# Designing a nanobody against a nicotinate dehydrogenase subunit

The target is the small FeS subunit of nicotinate dehydrogenase from Spirochaetota: MNIEFFLNGNLQRIAITSVQRAFDVLVDQCGIKSLSEICPDSECSNCLILYDGRLVQSYILPAFLLRERHIETIENFTKSKEYGILSAEFDKEGLLSCAYCNNSLMLVAIHLIQRSLSPSWHEISDILASLHCSHIDPRAFADALSKVIQQLPIARKTP

The starting nanobody, numbered sequentially along its chain, is: QVQLQESGGGLVQAGGSLRLSCTASGRTFSILTMGWFRQAPGKDREFVAAINLSIGSTDNAGSVKGRFTISRDNAKNTVYLQMNSLKPEDTAVYYCAAHPGSYIIFVFDFAYWGQGTQVTVSS

Here is the predicted structure of the unmutated complex.
């Protein structure tokens, strides 16, 4: 079965099987390294992607659901100054201590900022609670994210 | 490649309404986000509103919140900006923009831009 989708702004044309997951396609056929460096064990298996702007675990998503969708991985963001600000603050606060979760945690932070410049505690805690990683301190995450938002140039405003 | 064509601009009295339209053509399935920007003479281009074409979520600049509404018709590859309670300060060239991704917060560099449509609000 051949599918087309957009990965980090680039058209992909990939042959898939019915048993493949989005993770398999992105790692094995698209060469996404941020996903391939993690998930050796299910305990910290957070392989998040943005699926049309929504956070999805790529190892749960069947590959055929990639068809005609816009997929964004952390590689899409790493060259921006704003990513540098986020990464530096999270590193300073000790949030980037787990190699298996770091890229997914960064993607969660990016997702929250895209939706609102002042994400609520409930929003933050709900997303973090859905992750399969016990190493994340939600209070430290929320505090660090608030500091990042104060440093960002305002691109748009939500009251 | 994607082409954007705005329409619906014009002259209107303060307190009036206009509806802008932007139709996308070409490789339109490559676009995730569409939006509106405006530029008054001698000023920087500013964000007005954006919509995620897949999930329908919207964002508005604070200066137009409650007065402007962005919406879409995916079957027509068209995005609308309904502008109500117009003020002379809303006078500008309005630009449609489109982007293949969801991340727009730090850079106003949408990948595709229209030619713009003039909106003039008279007192």
């Amino acid at each position: 079965m051949n599918i087309e989708f957009f990965l980090n702004g680039n058209l992909q044309r990939i042959a898939i099987t019915s048993v493949q997951r989005a993770f398999d396609v992105l790692v094995d056929q698209c060469g996404i390294k941020s996903l391939s460096e993690i998930c050796p064990d299910s305990e910290c298996s957070n392989c998040l992607i943005l699926y049309d702007g929504r956070l999805v675990q790529s190892y749960i998503l069947p590959a055929f659901l990639l068809r005609e969708r816009h997929i964004e991985t952390i590689e899409n963001f790493t060259k921006s100054k704003e990513y540098g600000i986020l990464s530096a603050e999270f590193d300073k606060e000790g949030l980037l201590s787990c190699a298996y979760c770091n890229n997914s945690l960064m993607l969660v932070a990016i997702h929250l900022i895209q939706r609102s410049l002042s994400p609520s505690w409930h929003e933050i805690s709900d997303i973090l609670a859905s992750l399969h990683c016990s190493h994340i301190d939600p209070r430290a995450f929320a505090d660090a994210l608030s500091k990042v938002i104060q440093q960002l140039p305002i691109a748009r405003k939500t009251p | 490649q994607v082409q954007l064509q705005e329409s619906g601009g014009g002259l209107v009295q303060a307190g009036g309404s206009l509806r802008l339209s932007c139709t996308a053509s070409g490789r339109t399935f490559s676009i995730l986000t569409m939006g509106w920007f405006r530029q008054a003479p001698g000023k920087d281009r500013e964000f007005v509103a954006a919509i995620n074409l897949s999930i329908g979520s919207t964002d508005n600049a604070g200066s137009v919140k409650g007065r402007f509404t962005i919406s879409r018709d995916n079957a027509k590859n068209t995005v609308y900006l309904q502008m109500n309670s117009l003020k002379p300060e809303d006078t500008a060239v309005y630009y449609c923009a489109a982007h293949p991704g969801s991340y727009i917060i730090f850079v106003f560099d949408f990948a595709y831009w229209g030619q713009g449509t003039q909106v003039t609000v008279s007192s």

All structures and binding changes here are computed predictions, not measurements.

## CDR1 and CDR2

Binder F29 rests against target F6, and its backbone hydrogen-bonds to target H70. Is predicted binding lower or higher after F29->L?

Higher. Leucine keeps both contacts, and binder V107 now reaches target E82. An aromatic ring seems unnecessary here, though the local contacts do not explain the gain. This mutant becomes the working design.

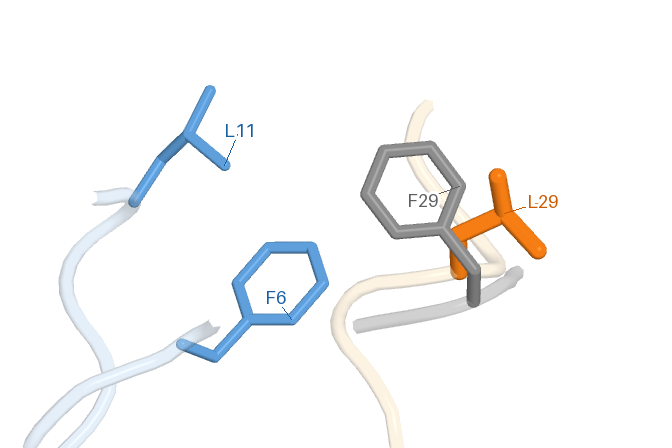
F29->L beside target F6 and L11, with the old side chain gray, the new one orange and target residues blue. Here and below, any dashes link polar atoms that lie close in one sampled model; the text goes by what most predictions agree on, which may be fewer bonds.

Binder S57 and D59 have no steady target contact in the working design. True or false: S57->D with D59->Q changes predicted binding very little.

False; modelled binding improves, and both mutations are kept. D57 makes no steady contact, but Q59 hydrogen-bonds to the side chain and backbone of target Q114. The pose shifts: the backbones of binder I104 and I105 also bond to Q114, and binder F106 trades target L152 for F77. The bonds around Q114 plausibly help, although neither mutation is tested alone.

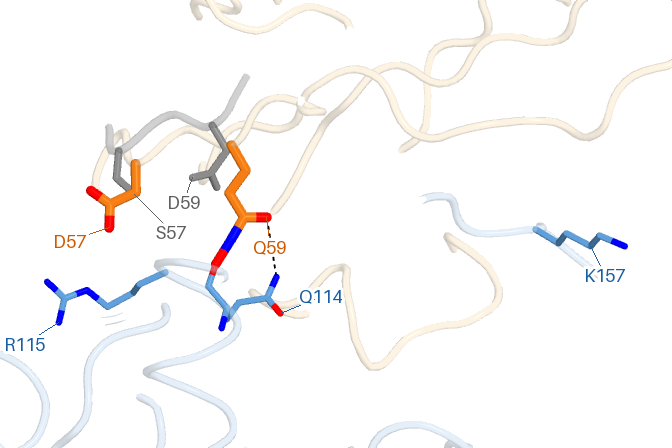
D59->Q and S57->D with target Q114, R115 and K157.

Binder L29 makes its backbone bond to target H70, which binder I31 only grazes. Rank L29->H with I31->Y against the working design: which is predicted to bind more strongly?

The working design is, so it stays. H29 touches target F6 and keeps the backbone bond, while Y31 adds no real contact. Binder I105 loses its bond to target Q114, which may account for some of the decline.

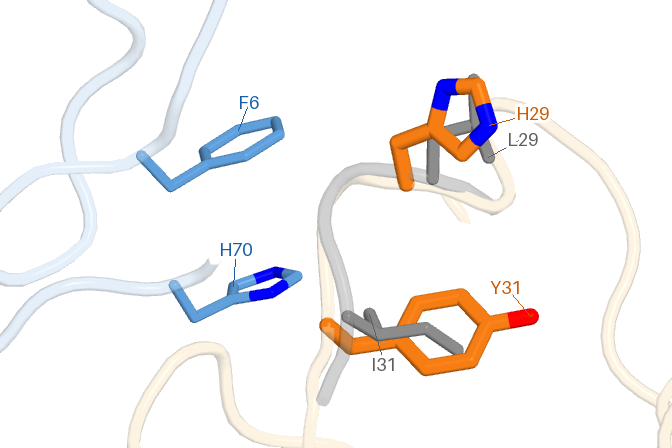
L29->H and I31->Y with target F6 and H70.

## CDR3 and the neighboring loops

Binder I55 lies against target R54, while binder I105 touches target I113 and bonds through its backbone to Q114. After I55->V with I105->L, how well is the nanobody expected to bind?

Probably about as well as before, so neither mutation is kept. V55 still meets R54, L105 lies against target Q114 and I154, and binder F108 also reaches I154. These conservative swaps seem to exchange contacts for others of similar worth.

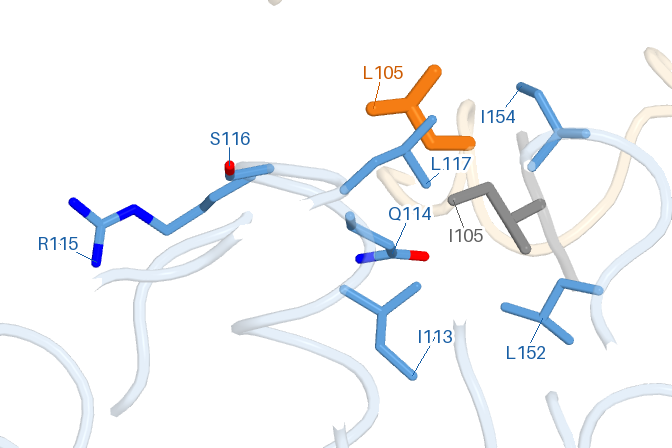
I105->L among target residues including I113, Q114 and I154.

Binder S102 hydrogen-bonds to target E72 through both side chain and backbone. Binder F106 nestles among target F77, E82, Y83, L86, I110 and I113. Is S102->D with F106->N expected to keep, gain or lose binding?

It is likely to lose a great deal, and is dropped. N106 merely brushes E82, and in a shifted pose binder I104 and I105 lose their bonds to target Q114. D102 forms a salt bridge with target R115 but no side-chain bond to E72. Emptying a largely hydrophobic pocket is a likely cost, though the aspartate may contribute.

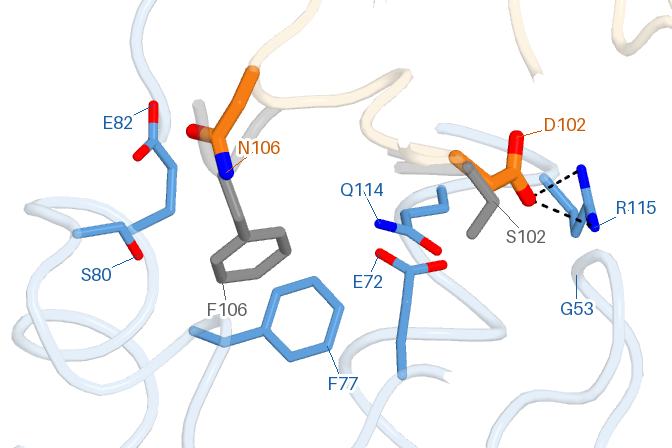
F106->N and S102->D with target residues including E72, F77, E82 and R115.

Binder L32 sits against target D52 and H70, and binder G101 has only slight contact with target E72. Should L32->W with G101->Y be considered a gain-of-binding mutant?

No, predicted binding falls sharply, and the working design stands. The mutant cannot be placed reliably on the target, so its contacts are unknown. Two bulky rings may not fit where leucine and glycine were.

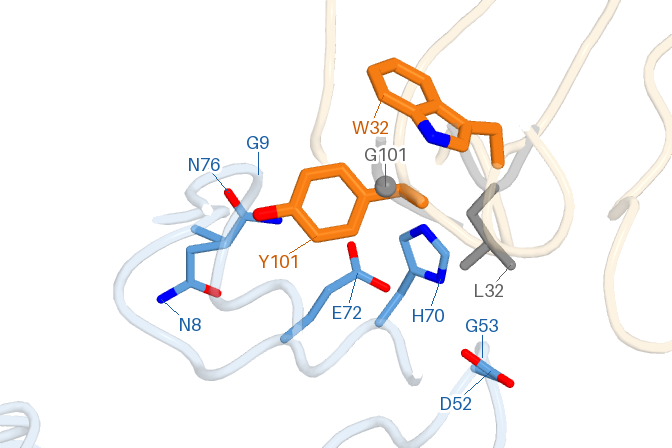
G101->Y and L32->W laid onto the working design's pose, near target D52, H70 and E72.

Binder I31 skims target H70, and the backbone of binder I104 bonds to target Q114. Is predicted binding lower or higher after I31->T with I104->E?

Much lower, and the pair is discarded. Again no trustworthy pose emerges. Adding a charge to the hydrophobic tip of CDR3 could be unfavorable, but there are no contacts to confirm this or to clear T31.

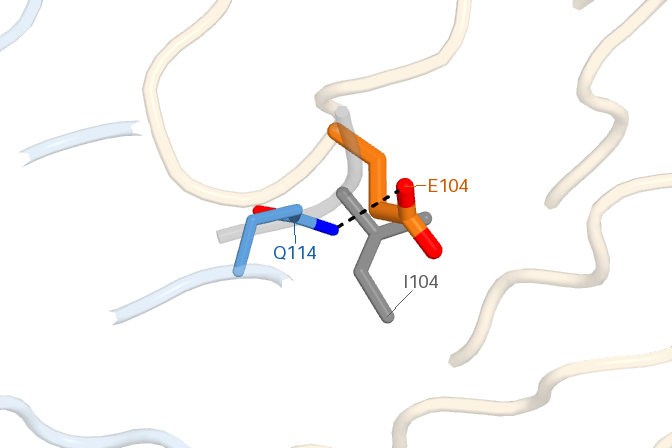
I104->E beside target Q114.

Binder S54 touches and hydrogen-bonds to target D52. True or false: S54->D changes predicted binding very little.

False; modelled binding deteriorates greatly, so serine stays. D54 gains a salt bridge with target R54, but loses the hydrogen bond and puts its negative charge next to that of D52. Repulsion in place of a hydrogen bond probably outweighs the new bridge.

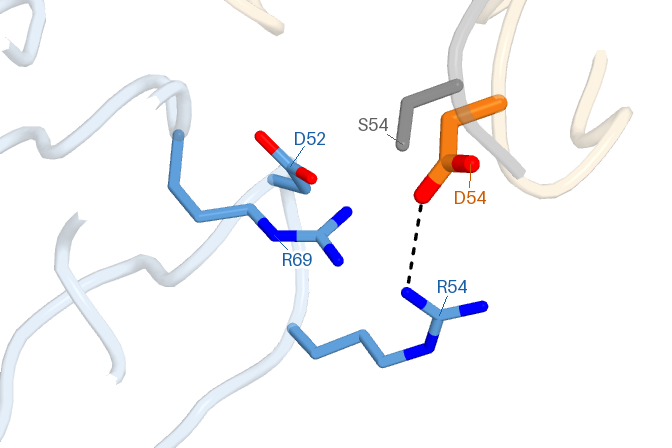
S54->D with target D52, R54 and R69.

Binder Y103 lies against target E72, N76, F77 and Q114, while binder F108 hardly reaches target S80. Rank Y103->N with F108->T against the working design: which is predicted to bind more strongly?

The mutant appears stronger and becomes the working design. N103 still touches F77 and Q114 and adds a hydrogen bond to the backbone of target I110. T108 settles against target K79 and S80. The backbone of binder S102 gains a bond to Q114 as that of binder I105 loses one. Smaller polar side chains may seat the loop better, but the credit cannot be divided.

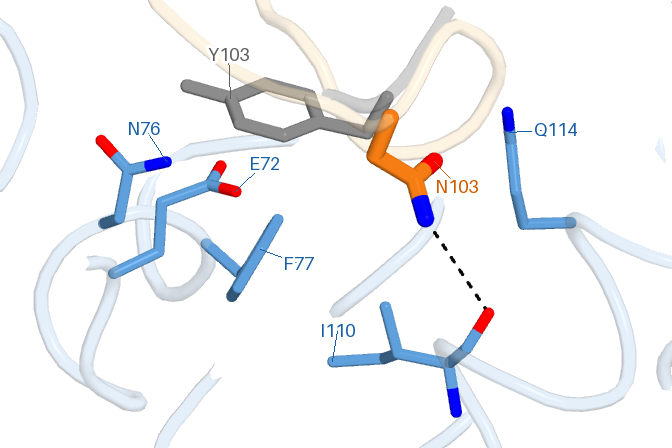
Y103->N with target E72, N76, F77, I110 and Q114.

Binder L29 contacts target F6 and H70, and binder F106 fills the pocket between target F77 and I113. After L29->I with F106->V, how well is the nanobody expected to bind?

Probably less well than before, so neither mutation is adopted. I29 keeps leucine's contacts, whereas V106 retains only a glancing contact with target E82. This suggests that the pocket needs size as well as hydrophobicity.

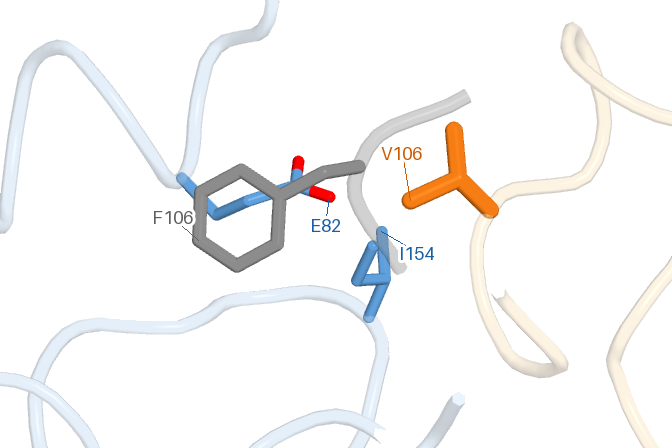
F106->V near target E82 and I154, with the old binder laid onto the new pose.

## The patch around target D52 and H70

Binder L32 spans target D52 and H70. Binder N103 touches target F77 and Q114 and bonds to the I110 backbone. Is L32->Y with N103->Y expected to keep, gain or lose binding?

A large loss is likely, and the working design is unchanged. Y32 touches only H70, binder N52 loses its bond to the backbone of target D52, and Y103 lacks the I110 bond. Tyrosine at 103 was tolerated earlier, which casts suspicion on Y32 without isolating it.

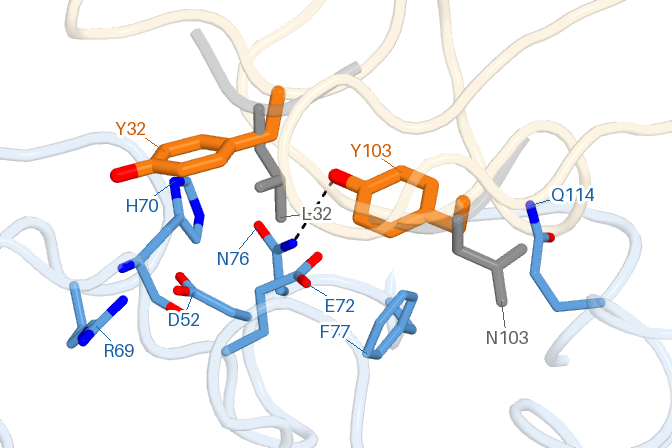
N103->Y and L32->Y with target residues including D52, H70, F77 and Q114.

Binder I55 leans on target R54. Should I55->V alone be considered a gain-of-binding mutant?

No, it is predicted to be neutral and is not kept. Valine preserves the contact, so isoleucine's extra carbon seems dispensable. Binder D57 gains a salt bridge with R54, with no evident benefit.

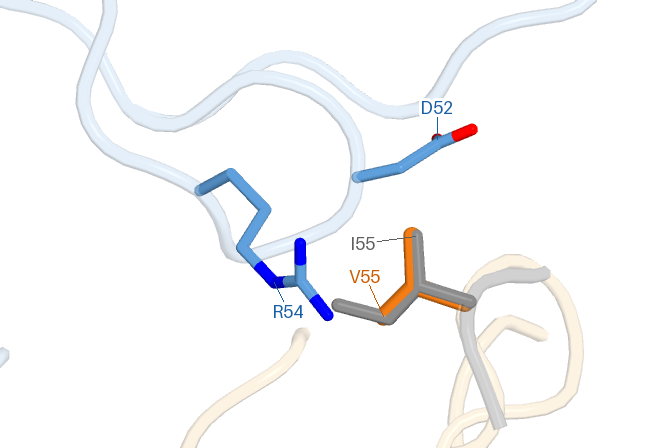
I55->V with target D52 and R54.

Binder L32 touches target D52 and H70, and binder S54 hydrogen-bonds to D52. Is predicted binding lower or higher after L32->M with S54->A?

Lower, and the mutant is set aside. M32 keeps both contacts, and A54 still touches D52 but has no hydroxyl to bond with it. The missing bond is the simplest explanation, though methionine may also matter.

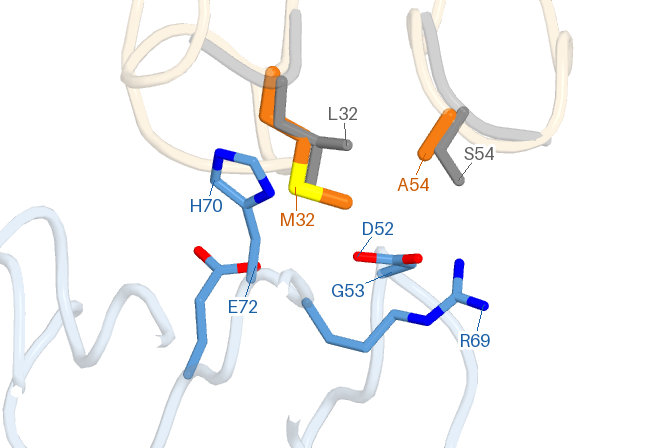
L32->M and S54->A with target residues including D52 and H70.

## Side-chain size beside target F6 and E72

Binder L29 rests on target F6 and bonds through its backbone to target H70. True or false: L29->A changes predicted binding very little.

True, and leucine is retained. Even alanine keeps both contacts. The backbone bond survives with every residue tried here, suggesting that this position needs little from its side chain.

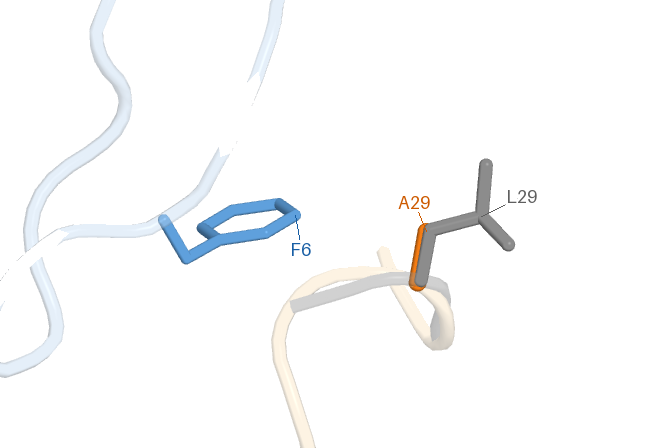
L29->A beside target F6.

Binder S102 bonds to target E72 through its hydroxyl, and to E72 and Q114 through its backbone. Rank S102->T against the working design: which is predicted to bind more strongly?

The working design comes out ahead and stays. T102 still bonds to both residues, but its backbone bond to Q114 is gone. Binder N103 loses its hold on target I110 and Q114, and binder I104 its bond to Q114. The added methyl group probably nudges the loop out of position.

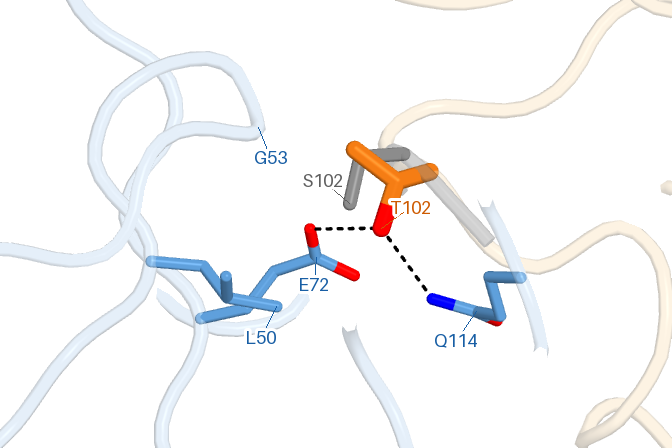
S102->T with target L50, G53, E72 and Q114.

Binder L32 lies across target D52 and H70, and binder G101 just brushes target E72. After L32->V with G101->N, how well is the nanobody expected to bind?

Probably far less well, so both mutations are rejected. N101 gains a hydrogen bond to target N76, but V32 no longer reaches D52, and binder N52 and S54 both lose their bonds to it. Losing the grip on D52 is a plausible cause, and either mutation could be responsible.

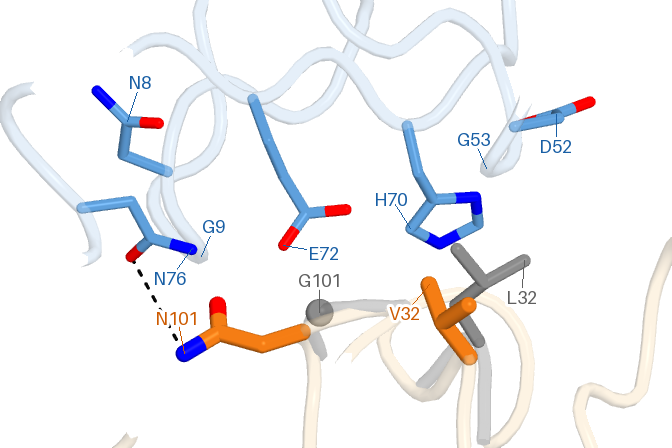
L32->V and G101->N with target residues including D52, H70, E72 and N76.

## What this target wants from a binder

The best design carries F29->L, S57->D, D59->Q, Y103->N and F108->T, and is predicted to bind far better than the starting nanobody: QVQLQESGGGLVQAGGSLRLSCTASGRTLSILTMGWFRQAPGKDREFVAAINLSIGDTQNAGSVKGRFTISRDNAKNTVYLQMNSLKPEDTAVYYCAAHPGSNIIFVTDFAYWGQGTQVTVSS

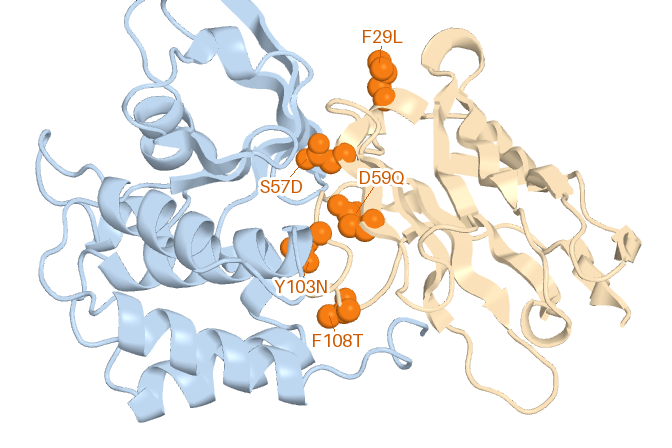
The final complex, with the target pale blue, the binder pale orange and side chains that differ from the start as orange spheres.

The predictions favor a large hydrophobic side chain at binder 106, where phenylalanine fills the pocket lined by target F77, Y83, L86, I110 and I113. Beside it they favor a hydrogen-bond network in which binder Q59, S102, N103 and the I104 backbone engage target E72, I110 and Q114. Position 102 does best as serine, and the small polar pair N103 and T108 outperforms the original aromatics.

At target D52, the models favor neutral hydrogen-bond donors at binder 52 and 54, with leucine at 32 spanning D52 and H70. Binder 29 accepts leucine or alanine, and 55 isoleucine or valine.

The predictions argue against a negative charge at binder 54 and a branched side chain at 102. They also disfavor shrinking F106, replacing L32 or G101, and charging I104, although those mutations were seen only in pairs. A new salt bridge is not in itself a sign of better predicted binding.